The target is a ComF family protein from Candidatus Saccharibacteria.

Target sequence: MVDGYKFHSEVASAQVLAELIDLRLGDLPAETVIVPIPTVASHIRERGFDHMLLVAKQLARRRQLTVADRILMRTDNLSQHRLSAPDRRHLISKSLVLSPAYDQPVNDDIPRSVLLLDDIWTTGSTMIRAAGLLKSAGVRHITAVAILTQPQ

Starting minibinder sequence: MISKKEKALLKRLFEILKKGNVSKEFEILLSKLFAAFSGPDKKKGKIQVFAVRVSDDDIKFYPIK

Computed backbone of the complex, before any changes:
């Protein structure tokens, strides 16, 4: 059952977060595509309930850009009990892969310019992994945004 | 360090957090934002944009204001 009050609050949160990002974000190439990094919980939930996808969609509306949520995905190896403190960031980072449609030498429909979007930056391992995957798929220009950076 | 407009937006997020009508993922993020902007100066987080330079051998992230 979809909870109408919960959905409105999540959309409102995404709208405000997108505005916060927009205030800090400079000019982007007109053809830039927003790529949200899939959250760990996205393997458990239906597509469209990922909080970062909601933020990406709101930012895309503000900037008249598009969202590509099928370039990056996470593998099935990740589970909640494997998220204990040791190795957690390494396991989360390694779970990120290119979708099969883009895991090939030539990708004619890969965006030239991408805005990577993630919620929390501590070491940057997830963002570094994501940028490397996008580079390998042919992306040439990458901007990255973290909603919150925290000291290590 | 944060503008008046950013403060107002953060206050709106904290009102939503107080009501508790969001998914666990938003709850965690908003709680961390609250702690970052209410904690000691040395532990404050920030909203961060990076320019990313991609070359054949390297990927570097450059913070921008």
């Amino acid at each position: 059952m979809v909870d109408g009050y919960k959905f409105h609050s999540e959309v409102a949160s995404a709208q405000v977060l997108a505005e916060l990002i927009d205030l800090r974000l400079g000019d982007l190439p007109a053809e830039t595509v927003i790529v949200p990094i899939p959250t760990v919980a996205s393997h458990i939930r239906e597509r469209g309930f990922d909080h970062m996808l909601l933020v990406a969609k709101q930012l895309a509306r503000r900037r008249q850009l598009t969202v590509a949520d099928r370039i990056l995905m996470r593998t099935d190896n990740l589970s909640q009990h494997r998220l204990s403190a040791p190795d957690r960031r390494h396991l989360i980072s390694k779970s990120l892969v290119l979708s099969p449609a883009y895991d090939q030498p030539v990708n004619d429909d890969i965006p030239r310019s991408v805005l990577l979007l993630d919620d929390i930056w501590t070491t940057g391992s997830t963002m570094i992994r994501a940028a490397g995957l996008l580079k390998s798929a042919g992306v040439r220009h990458i901007t990255a945004v973290a909603i919150l950076t925290q000291p290590q | 360090m944060i503008s008046k407009k950013e403060k107002a937006l953060l206050k709106r997020l904290f009102e939503i957090l107080k009501k508790g009508n969001v998914s666990k993922e938003f709850e965690i993020l908003l709680s961390k934002l609250f702690a970052a902007f209410s904690g000691p100066d040395k532990k404050k987080g920030k909203i961060q944009v990076f320019a990313v330079r991609v070359s054949d051998d390297d990927i570097k992230f450059y913070p921008i204001k």

All structures and binding outcomes described here are computed predictions, not measurements.

## Mutant 1

K24E+E25N+G45H leaves predicted affinity about level with the starting design, which remains the incumbent. In the binder's second helix, Asn25 gives up a salt bridge to target Arg45, while Glu24 forms one with target Arg47. The binder's new loop histidine hydrogen-bonds to target Thr149. Gains and losses may cancel.

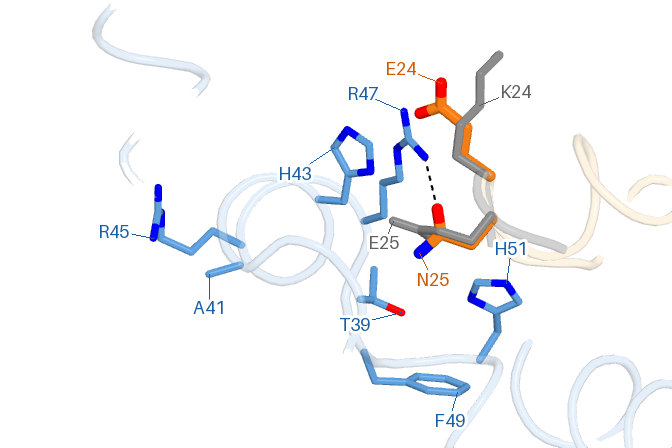
E25N and K24E, with old side chains gray, new ones orange, and target residues including Arg45, Arg47 and His51 blue. Dashes in these pictures mark polar contacts in a single prediction; the text follows the consensus of the predictions, so the two can differ.

## Mutant 2

I2Y+V22A+K42Y is expected to reduce affinity sharply. Binder loop residue Val22 rests against target Ser9 and Glu10, which the shorter alanine hardly reaches. Neither tyrosine gains a firm contact. These small changes do not fully explain so large a drop.

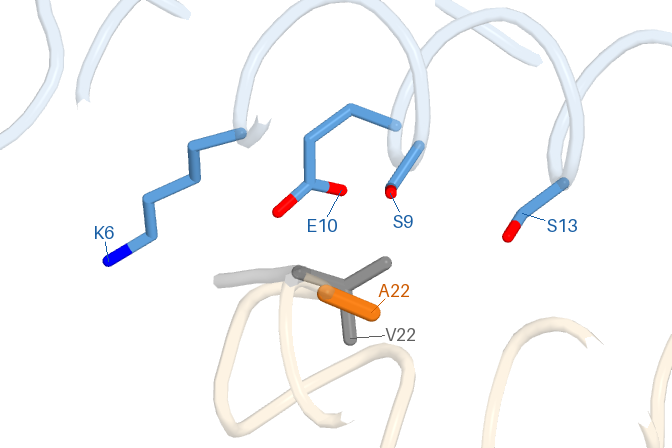
V22A beside target Ser9 and Glu10.

## Mutant 3

The calculation strongly disfavors L10A+F26L+Q48R. In the binder's second helix, Leu26 loses the phenylalanine's reach to target Ala14, Leu17, Leu54 and Val55. On its first strand, Arg48 lacks the glutamine's backbone hydrogen bond to target Ala146. Either loss could contribute, as could trimming binder Leu10.

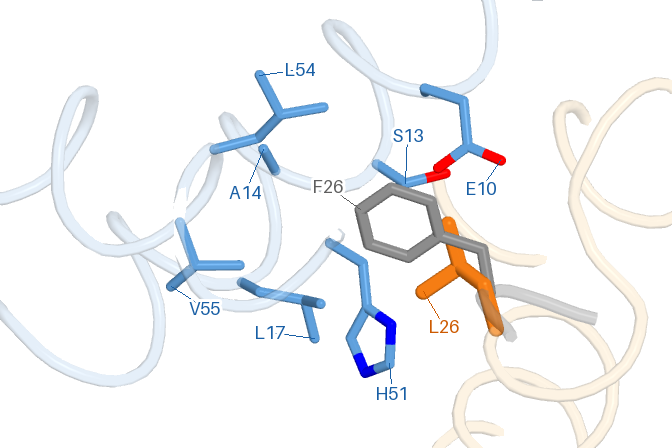
F26L among target Ala14, Leu17, His51, Leu54 and Val55.

## Mutant 4

With L29I+V49S+D57N, predicted affinity decreases steeply. Binder Ile29, in the second helix, trades target Ile120 and Ile147 for Leu17. On the binder's first strand, Ser49 keeps target Val145 but loses Arg24 and Leu25. Poorer nonpolar coverage is a plausible cause.

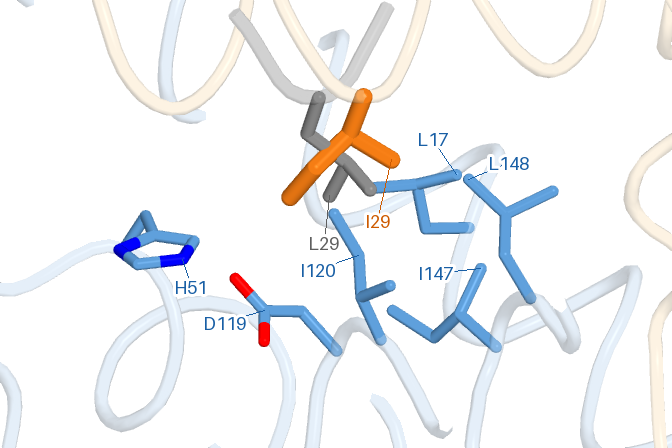
L29I near target Leu17, Asp119, Ile120 and Ile147.

## Mutant 5

L13H+L33I+D58G is far less likely to bind, by the model. Binder His13, in the first helix, adds a hydrogen bond to target Ser13 but sets a polar ring against target Val16 and Leu17, which probably suit leucine better. Binder Ile33 also loses touch with target Ile147.

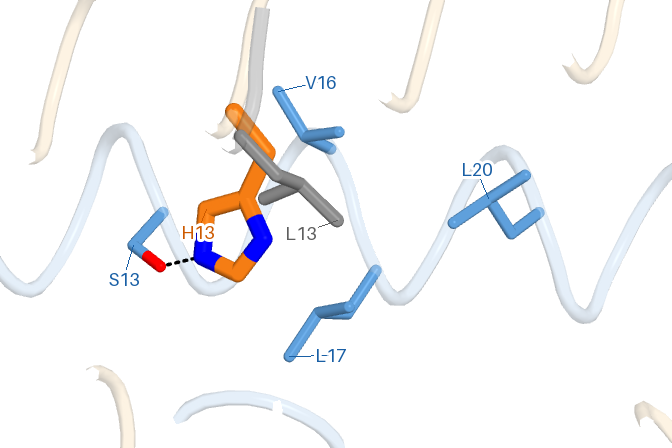
L13H facing target Ser13, Val16 and Leu17.

## Mutant 6

V22L+E25D+F50Y makes little difference to predicted binding and is not kept. Binder Leu22 and Tyr50 retain their predecessors' partners, whereas the shorter Asp25 loses the salt bridge to target Arg45. A neutral total could conceal opposing effects.

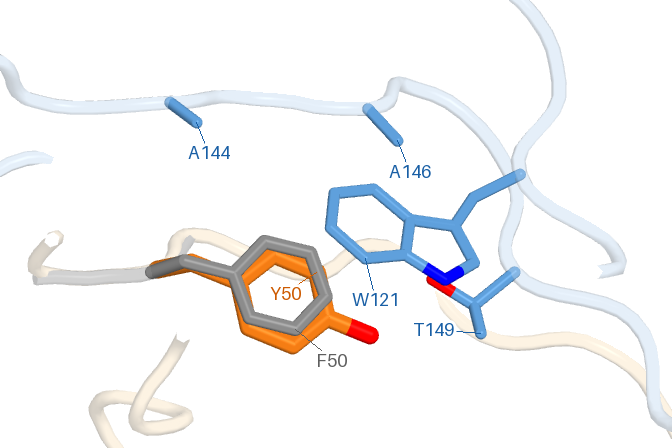
F50Y beside target Trp121 and Ala144.

## Mutant 7

E6S+L13A+V49E is predicted to diminish binding. The binder's first helix loses the salt bridge from its Glu6 to target Arg24, along with most of its contact at position 13. Binder Glu49 gains a hydrogen bond to the backbone of target Gly26, apparently too little compensation.

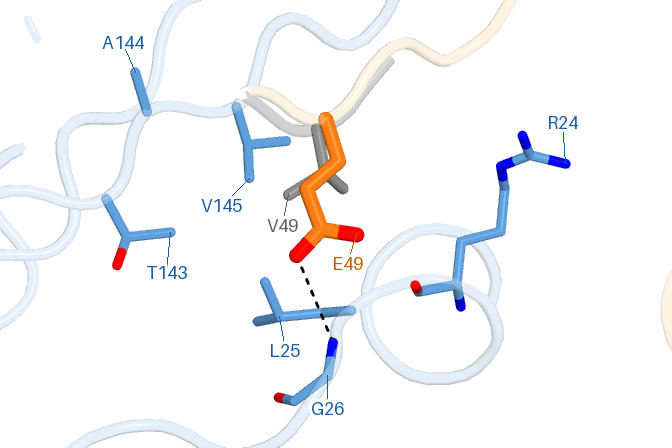
V49E near target Leu25, Gly26 and Val145.

## Mutant 8

Predicted affinity falls sharply for R12Y+L13K+S23A. The model cannot place this mutant reliably, so only the old contacts offer clues. Alanine removes the hydroxyl through which binder Ser23 bonds to target Glu10, and binder Lys13 would bring charge toward target Val16 and Leu17.

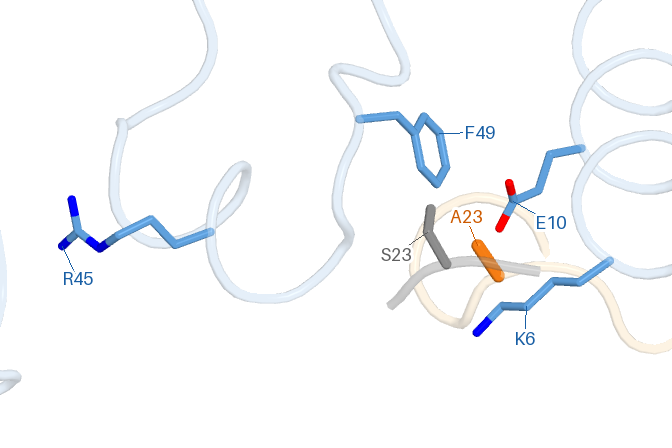
S23A with target Lys6, Glu10, Arg45 and Phe49.

## Mutant 9

N21D+E25D+F26L is about as likely to bind as the incumbent, by the model, and is set aside. Binder Asp21 meets target Tyr5, and binder Asp25 this time holds the salt bridge to target Arg45. Binder Leu26 again covers less than phenylalanine, so that swap alone seems insufficient to explain mutant 3.

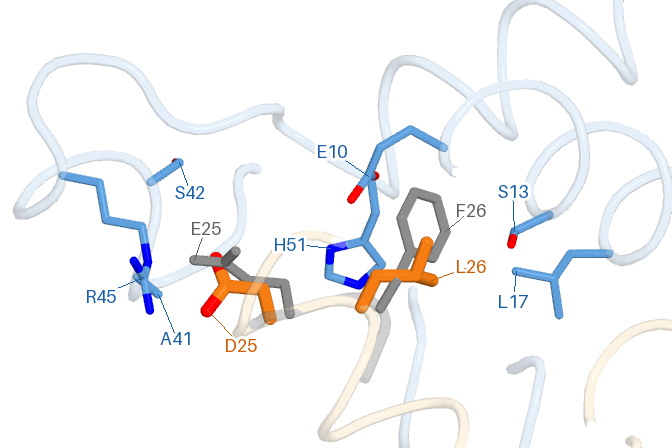
F26L and E25D near target Glu10, Ser13, Arg45 and His51.

## Mutant 10

E6G+L9F+L30M is expected to reduce affinity greatly, and no dependable bound arrangement emerges. Glycine removes the binder's salt bridge to target Arg24 and may loosen the first helix. Phenylalanine may also crowd the space that binder Leu9 fills between target Val16, Glu19 and Leu20.

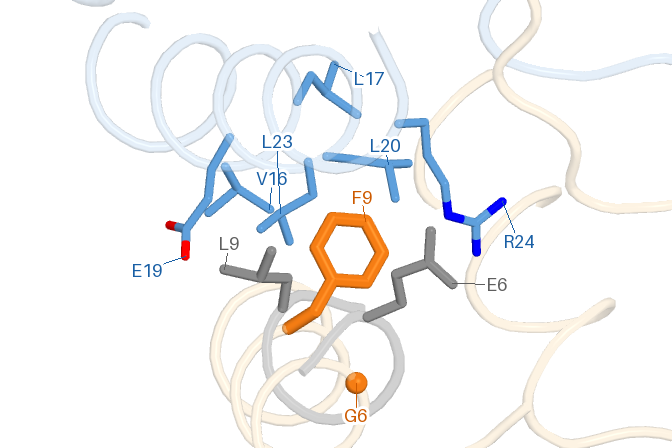
L9F and E6G opposite target Val16, Glu19, Leu20 and Arg24.

## Mutant 11

E6V+L29V+F50L is heavily disfavored by the calculation. Its placement is too uncertain to read new contacts. The swaps remove the acid paired with target Arg24, shorten the side chain against target Ile120, and take an aromatic ring away from target Trp121. Any of these might matter.

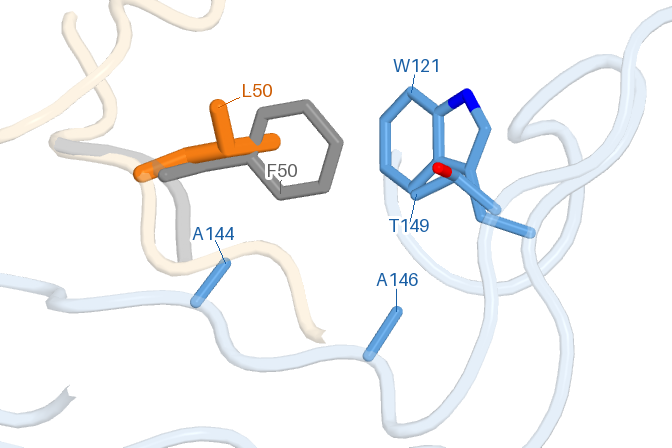
F50L next to target Trp121 and Ala144.

## Mutant 12

L29F+S55G+F61L is predicted to diminish binding severely. Binder Phe29 touches more of the target than leucine does, but neighboring Phe26 withdraws from target Ala14, Leu54 and Val55, suggesting crowding. On the binder's second strand, Leu61 loses target Met127 and Ala144.

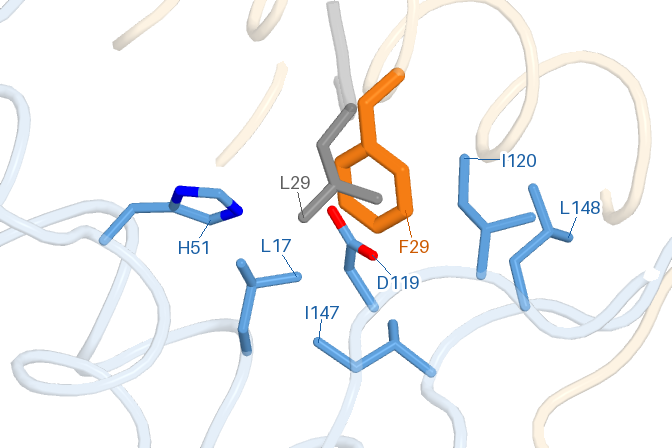
L29F among target Leu17, Ile120, Ile147 and Leu148.

## Mutant 13

Predicted affinity holds steady with V22L+E25S+F50Y, so the incumbent stays. Binder Leu22 and Tyr50 again preserve the existing contacts. Binder Ser25 exchanges the salt bridge to target Arg45 for a hydrogen bond to the backbone of target Phe49.

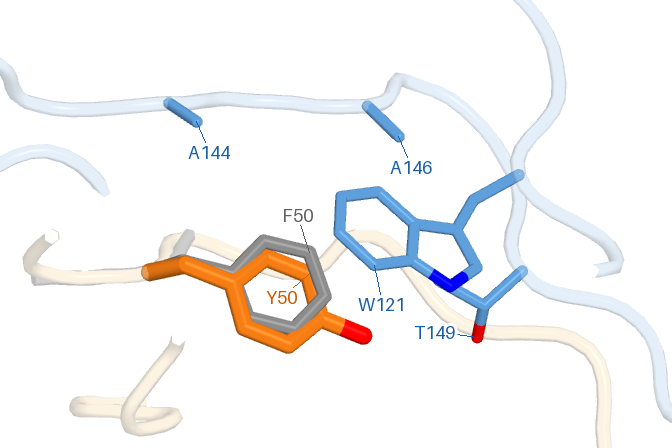
F50Y with target Trp121, Ala144 and Ala146.

## Mutant 14

V22L+F50Y+A51K is expected to enhance affinity and becomes the incumbent. Binder Leu22 still lies against target Ser9 and Glu10, and binder Tyr50 against target Trp121 and Ala144. Lys51, on the binder's first strand, only grazes target Ile142, as alanine does, so these contacts do not explain the gain. Compared with mutants 6 and 13, the advantage could come from adding Lys51, retaining Glu25, or both.

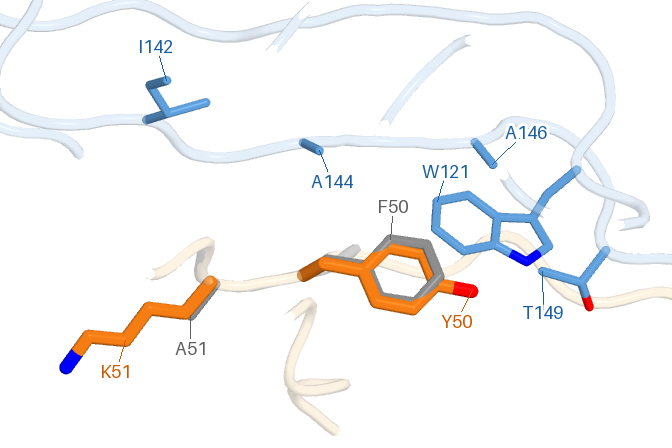
F50Y and A51K beside target Trp121, Ile142 and Ala144.

## Mutant 15

Added to the new incumbent, K24E+G45H+K46I is predicted to boost binding, and all three swaps carry forward. In the binder loop before the first strand, His45 takes over from Lys46 in backbone pairing with target Thr149, and also leans on target Pro151. The backbone of binder Ile46 now bonds to target Arg24, while binder Glu24 has no lasting partner.

A better-seated loop may explain the gain. Mutant 1 shares K24E and G45H without a predicted benefit, so their value, if any, seems to depend on the surrounding sequence.

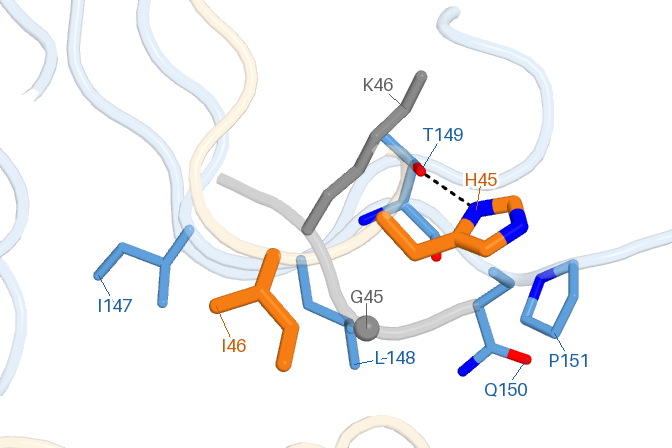
K46I and G45H along target Leu148, Thr149 and Pro151.

## Mutant 16

With N21D+F26H+V52F, predicted affinity drops far below the incumbent's. Binder His26 hydrogen-bonds to target Glu10 and Ser13 but abandons Ala14, Leu17, Leu54 and Val55. Leucine gives up the same patch harmlessly in mutant 9, so histidine's polarity, or the bulk of binder Phe52, may be the greater problem. Binder Glu25 also approaches the like-charged target Asp119.

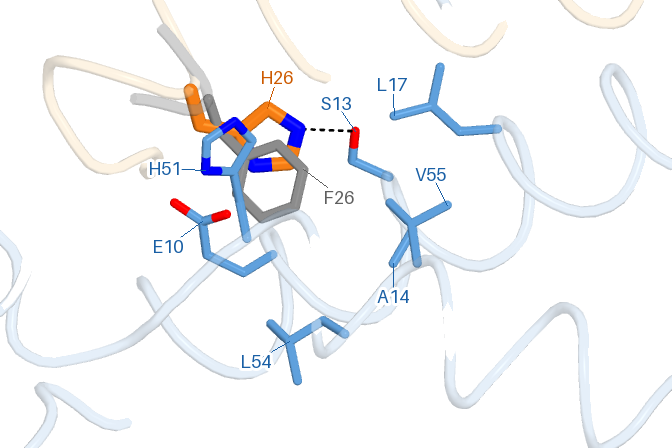
F26H among target Glu10, Ser13, Leu17 and His51.

## Mutant 17

By the model, I47W+V54D+F61L is much less likely to bind. In the binder's loop, Trp47 loses target Ile21 and a backbone hydrogen bond to target Arg24. Binder Asp54 scarcely reaches target Lys135 despite their opposite charges, and binder Leu61 loses target Met127, Ala131 and Ala144. The fit may suffer at all three sites.

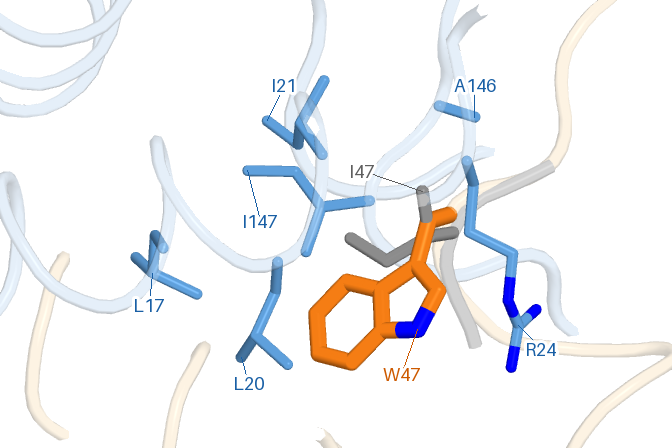
I47W near target Leu20, Ile21, Arg24 and Ile147.

## What the target wants

The best design is mutant 15, which carries V22L+K24E+G45H+K46I+F50Y+A51K. The calculation strongly favors it over the start and models its interface with confidence.

Final sequence: MISKKEKALLKRLFEILKKGNLSEEFEILLSKLFAAFSGPDKKKHIIQVYKVRVSDDDIKFYPIK

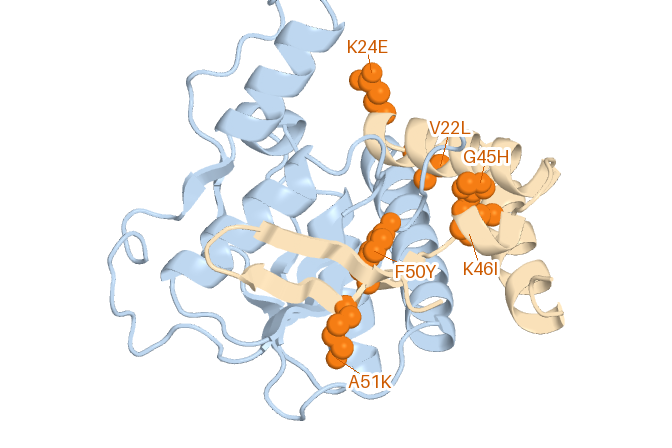
The final complex, with the target pale blue, the binder pale orange, and side chains that differ from the start as orange spheres.

Because every mutant combines swaps, preferences at single positions are inferences. The predictions favor a nonpolar face on the binder's helices: Leu9 and Leu13 against the target helix around Val16, Phe26 reaching target Leu54 and Val55, and Leu29 and Leu33 near target Ile147. Leucine at binder position 26 is tolerated in one setting. Around this face, binder Glu6 pairs with target Arg24, binder Ser23 with target Glu10, and the more replaceable binder Glu25 with target Arg45 and Arg47.

The favored design also uses binder positions 45, 47, 48, 50 and 52 for backbone hydrogen bonds along the target stretch from Ile142 to Thr149. It keeps aliphatic side chains at binder positions 47, 49, 52 and 54, and aromatic rings at 50 and 61 against target Trp121.

The predictions generally disfavor combinations that shrink these nonpolar side chains, make them polar, remove binder Glu6, or put large rings at binder positions 9, 29, 47 or 52. In these models, an added hydrogen bond does not rescue a mutant that sacrifices nonpolar fit.